Interviewer: What is the target?

Designer: A bacterial PIN domain-containing protein, or possibly one domain of it, paired here with an 82-residue minibinder. The structures and outcomes are all model predictions, untested by experiment.

Interviewer: The target sequence is MRLVLDANEYIFGLGFFKKQSCESLLKFLIDNFPLHSVYICRTIMEEVRANLPLKEFHSFFKFIKIIATIDEDFLIPFELGAKYEIKGLKEADALIAAYTEWVGADVLVTENRHFLNRYRGLPFKVLTAEECLKLI

The starting binder is MEVLSERRDSRGRRIFTVRLDAARVTITIEYDPDRRRSKISAPPGSPIRVRSRDGGRSQIVEIPSADDVRAVRDFLRRVRRQ

Co-folded model of the target and the binder:
């Protein structure tokens, strides 16, 4: 599967305050590499940097270098950015949804309940780490 | 997309001039291998929208044509692998 992980998946998977489901998802992805394709952009990496202590961020960087396709910039078609802005999301959520669709991901993994509840009919599934583990 | 030129600056950054086919615009792409960071610049008045974020550490770049977006994305992925 093609996956995009919200920054919180990495923060709760690798940070001081862990969530077991996020930790289990990250472990599953590296243990089963290259079975699943993970996509990450600079914008997500910068959010992780702002929310992890230095040691944990270093571990994060090693992790994504192994398992992820890293995009340097948030490059999208204009119409895709407009699509998600019209849906009334906060700018950050709209951008990650547009990126997720743009890379052709099957799943966006997030713990954000507002994200999970606001979008129906998307070309990708929106799942928690726990739900994603049941699928993959 | 056509890569028109490539040069290195004194800091070791790779500076590309590229022509986008559908947009018919020439843009500059700078890649800093030390920071693993790109910077895209478009001429004033072009249909390319570039916004800086995270204190200039990242960008959001919107290009009118999906074909041009794919070309730039694939180019940047190749540059990063080198």
């Amino acid at each position: 599967m093609r996956l995009v992980l919200d920054a919180n998946e990495y923060i709760f998977g690798l940070g001081f305050f862990k969530k077991q489901s996020c930790e289990s998802l990250l472990k599953f992805l590296i243990d089963n590499f290259p079975l699943h394709s993970v996509y990450i952009c600079r914008t997500i990496m910068e959010e992780v940097r702002a929310n992890l202590p230095l040691k944990e961020f270093h571990s994060f960087f090693k992790f994504i270098k192994i398992i992820a396709t890293i995009d340097e910039d948030f490059l999208i078609p204009f119409e895709l950015g407009a699509k998600y802005e019209i849906k009334g999301l906060k700018e950050a959520d709209a951008l990650i949804a547009a990126y997720t669709e743009w890379v052709g991901a099957d799943v966006l993994v997030t713990e954000n309940r507002h994200f999970l509840n606001r979008y129906r009919g998307l070309p990708f599934k929106v799942l928690t780490a726990e739900e994603c583990l049941k699928l993959i | 997309m056509e890569v028109l030129s490539e040069r290195r600056d004194s800091r070791g950054r790779r500076i590309f001039t590229v022509r986008l086919d559908a947009a018919r615009v020439t843009i500059t792409i700078e890649y800093d291998p030390d920071r693993r960071r790109s910077k895209i610049s478009a001429p004033p008045g072009s249909p390319i929208r570039v916004r800086s974020r995270d204190g200039g550490r990242s960008q959001i770049v919107e290009i009118p044509s999906a074909d041009d977006v794919r070309a730039v994305r694939d180019f940047l992925r190749r540059v990063r692998r080198q």

Where do they meet?

Designer: Along the target's strand at F74 to P77, beside acidic D71, E72 and D73, with helices supplying R42, E46, F78, E85, E91, L95 and W102. The binder's sixth strand pairs with that target strand, and its helix covers target L75 and W102. Each design is compared with the incumbent, the best so far.

Interviewer: What does R77P do in the binder's helix?

Designer: It brings a predicted loss. The arginine forms a salt bridge with target D71, while the proline design has no reliable pose. Proline removes the charge and probably distorts the helix.

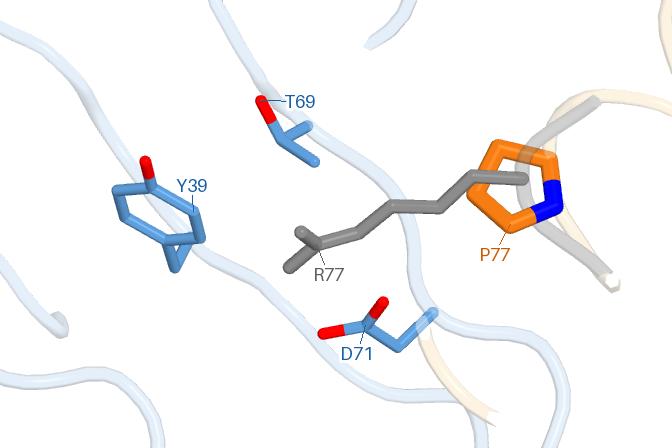
R77P overlaid on the earlier pose near target Y39, T69 and D71, with the old side chain gray, the new one orange and target residues blue. Throughout, dashed lines are the polar contacts of just the one model drawn; the text goes by what most predictions agree on, which may be fewer bonds.

Interviewer: And R37L, I40K and R51Y, in the fourth and fifth strands?

Designer: Predicted binding is greatly reduced. Binder R37 grazes target R42 and E46, binder I40 grazes target L75, and binder R51 pairs with target E91. The variant cannot be placed confidently, and no single substitution can be blamed.

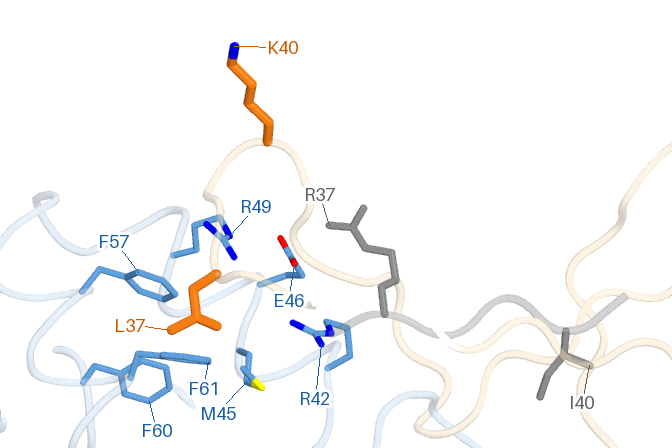
R37L and I40K overlaid on the earlier pose near target R42, E46 and F61.

Interviewer: What about Q59Y, in the sixth strand?

Designer: That is a predicted gain, and it becomes the incumbent. Either side chain only brushes target F74, so local contacts don't explain it. Elsewhere, binder R51 gains a salt bridge with target E85, which may help, although binder E62 also approaches that like charge.

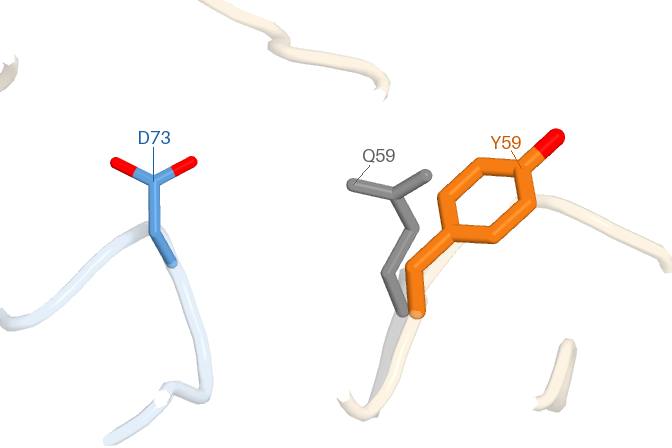
Q59Y beside target D73.

Interviewer: How does P64R fare, in the loop after that strand?

Designer: It is predicted to bind far more weakly. Proline's light touch on target F78 gives way to a salt bridge with target E79, but binder R53 and R57 lose contacts with target L95 and E46, respectively. The rigid proline may hold the neighboring strand in position.

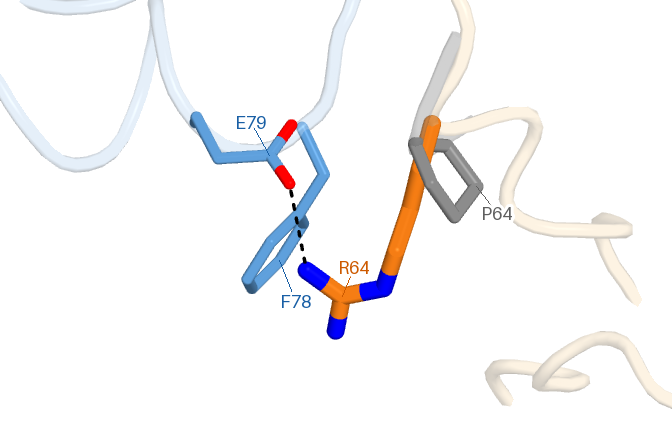
P64R with target F78 and E79.

Interviewer: What happens with R49L, in the binder's fifth strand?

Designer: A large predicted loss. The arginine lies against target F78 and pairs with target E85, and without it the pose is uncertain. Leucine offers a nonpolar surface but no charge, and this spot seems to need both.

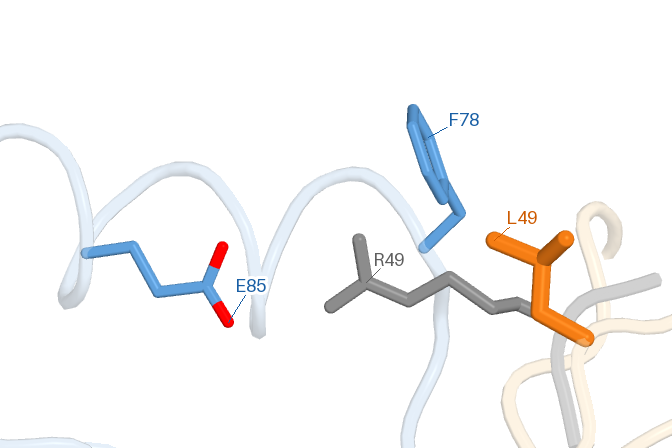
R49L with target F78 and E85.

Interviewer: And I60R, in the sixth strand?

Designer: The predicted effect is negative. Isoleucine nestles against target F74 and L95, whereas arginine reaches for target E85. Binder I40 and Y59 pick up F74, but binder R36 and S38 lose their bonds to target E72 and D73. The new salt bridge apparently cannot repay the lost hydrophobic fit.

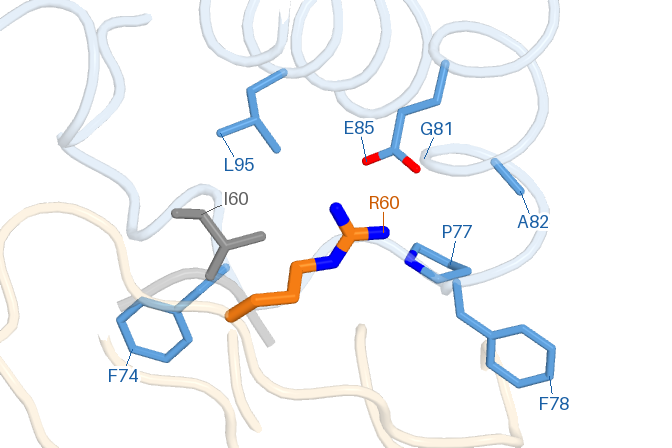
I60R among target F74, E85 and L95.

Interviewer: What does R70K do in the helix?

Designer: Predicted binding falls sharply. Both side chains rest on target W102, and binder R73 even gains a salt bridge with target D71, so the contacts don't account for it. Arginine's flat guanidinium group may suit the tryptophan ring better.

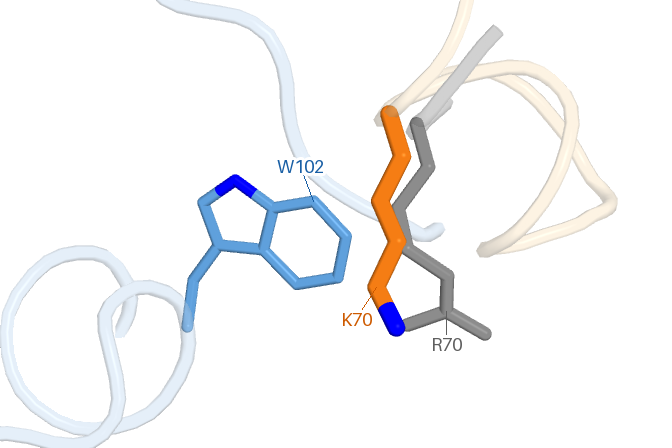
R70K against target W102.

Interviewer: And I63R, in the sixth strand?

Designer: It gives a large predicted loss. Binder I63 makes backbone hydrogen bonds with target I76 and F78, while the variant finds no dependable pose. Arginine has the same backbone groups, so the isoleucine side chain presumably helps keep them aligned.

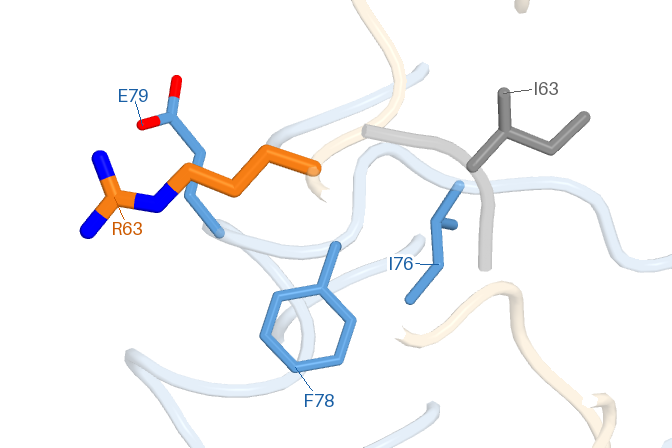
I63R overlaid on the earlier pose near target I76, F78 and E79.

Interviewer: How about R73P, in the helix?

Designer: The predicted effect is strongly negative, and the pose becomes uncertain. The arginine only skims target L75 and W102, but proline cannot donate a backbone hydrogen bond and may disrupt the helix covering them.

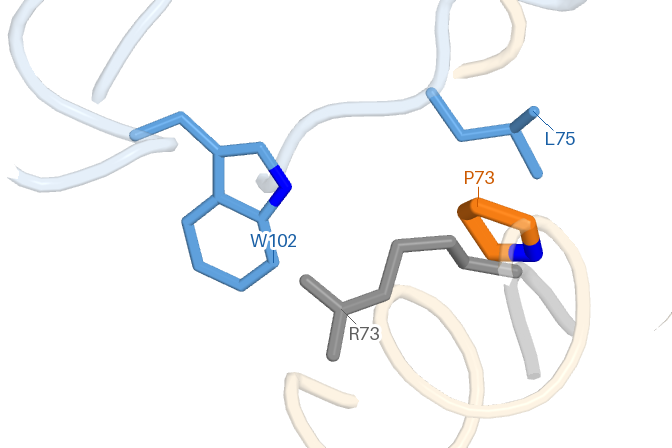
R73P near target L75 and W102.

Interviewer: What does I60A do?

Designer: It is predicted to bind much more weakly. Alanine loses target L95 and hardly reaches target F74, while binder R53, D54 and R57 also lose contacts. Together with I60R, this suggests that the position needs nonpolar bulk.

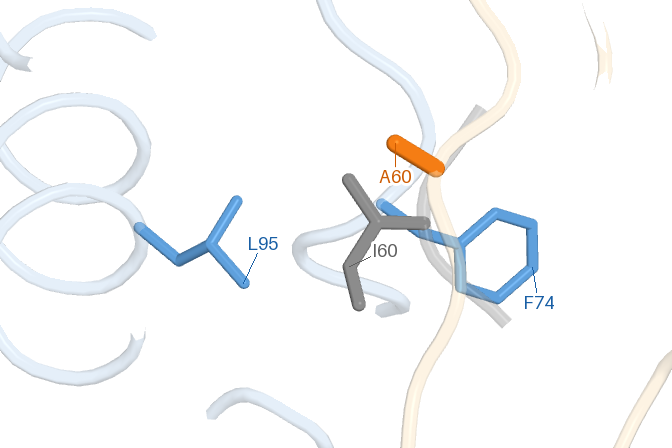
I60A with target F74 and L95.

Interviewer: And S58L, Y59Q and V61I together, along the sixth strand?

Designer: They give a large predicted gain and a new incumbent. Binder L58 keeps serine's contact with target R42 and adds T43. The restored glutamine at binder position 59 still just brushes target F74. Binder I61, like valine, covers target L75 and makes backbone bonds with F74 and I76. Some packing on target E46 and L95 is lost elsewhere. Larger nonpolar side chains may fill the interface better, but the credit cannot be divided.

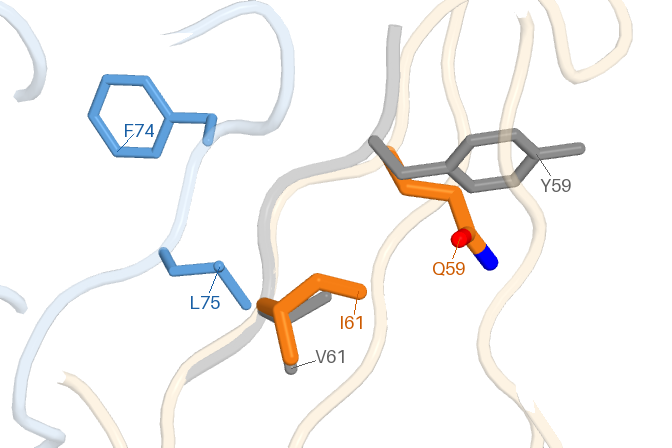
V61I and Y59Q with target F74 and L75.

Interviewer: What about L58F?

Designer: Predicted binding is improved, so this design takes over as incumbent. Leucine touches target R42 and T43, whereas phenylalanine lies against R42 and E46. Its broad ring probably fits the long side chains of that target helix better.

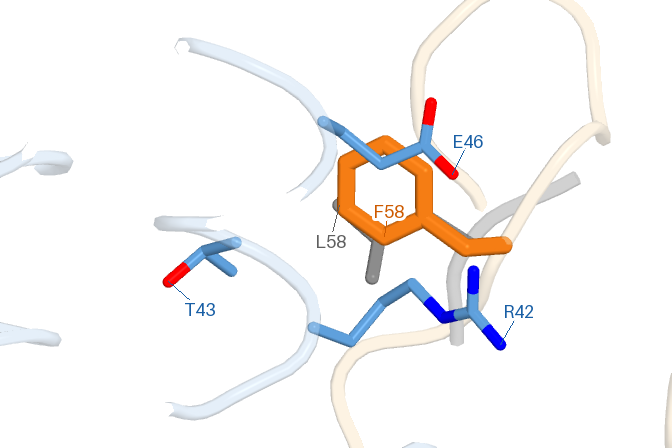
L58F with target R42, T43 and E46.

Interviewer: And R73Q?

Designer: A large predicted loss. Arginine only grazes target D71, L75 and W102, while glutamine hydrogen-bonds to D71 and W102. However, binder R49 loses its salt bridge with target E85. That, or removing a positive charge near an acidic patch, may outweigh the new bonds.

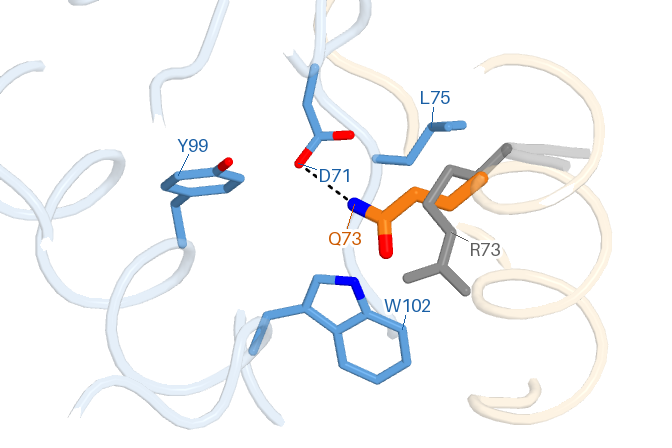
R73Q among target D71, L75 and W102.

Interviewer: What does S38D do in the fourth strand?

Designer: Predicted binding is much reduced, with no trustworthy pose. Serine hydrogen-bonds to target D73, and an aspartate would likely be repelled by both that residue and neighboring E72.

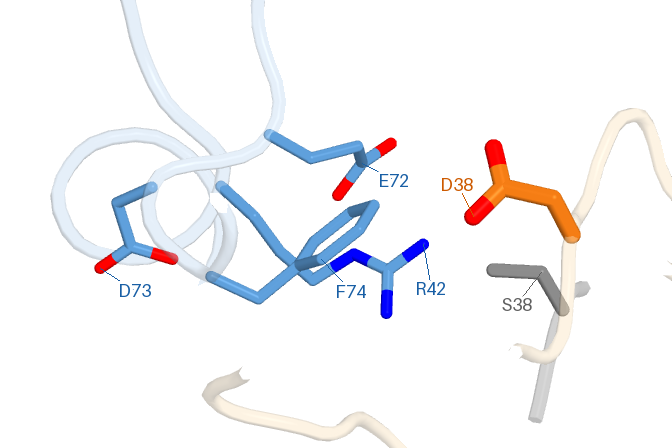
S38D near target R42, E72 and D73.

Interviewer: And R80K, near the helix's end?

Designer: It is predicted to bind far more weakly. Lysine keeps arginine's salt bridges with target E72 and D73, so the local contacts explain little. Binder R37 now approaches the like charge of target R42, and binder R49 loses target E85, suggesting a wider shift.

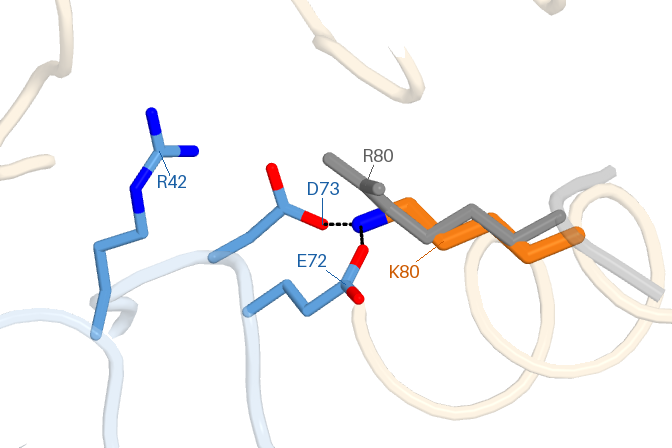
R80K with target R42, E72 and D73.

Interviewer: How does R53F fare in the fifth strand?

Designer: The predicted effect is heavily negative. Arginine pairs with target E91, which phenylalanine cannot do, and that may be why the variant has no settled pose.

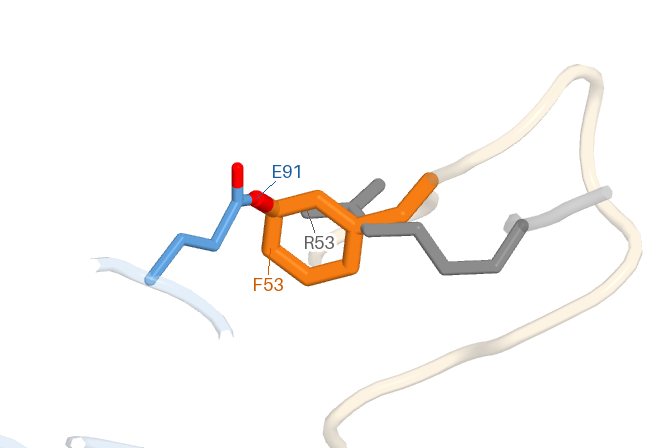
R53F beside target E91.

Interviewer: Which design is best overall?

Designer: The L58F design, which differs from the start by S58F and V61I. It has a confidently modelled interface and is predicted to bind much more tightly than the starting binder.

Its sequence is MEVLSERRDSRGRRIFTVRLDAARVTITIEYDPDRRRSKISAPPGSPIRVRSRDGGRFQIIEIPSADDVRAVRDFLRRVRRQ

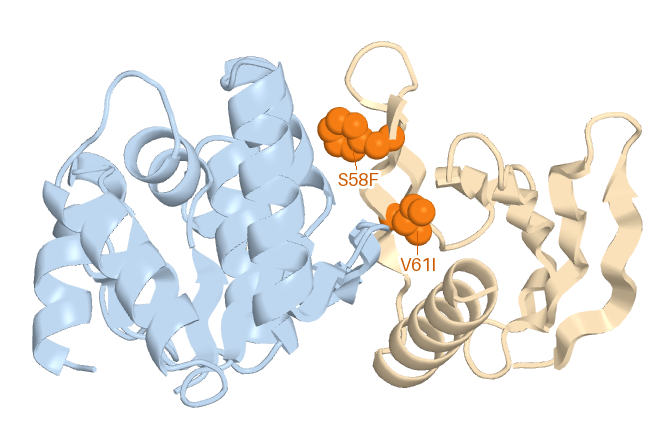
The final complex, with the target pale blue, the binder pale orange and side chains that differ from the start as orange spheres.

Interviewer: So what does this target want?

Designer: The predictions favor a binder strand that pairs with the target's backbone through positions 61 and 63. That strand carries an aromatic ring at 58 against target R42 and E46, and isoleucines at 60, 61 and 63, followed by proline at 64. Around it, they favor binder arginines: 49 for target F78 and E85, 51 and 53 for E91, 70 and 73 near W102, and 77 and 80 for the acidic stretch from D71 to D73. Binder position 38 suits a small, neutral hydrogen-bonding residue.

They disfavor prolines within the helix, an acid facing target D73, a small or charged residue at binder position 60, and lysine in place of binder R70 or R80. An added salt bridge or hydrogen bond can still come with a predicted loss when other contacts give way.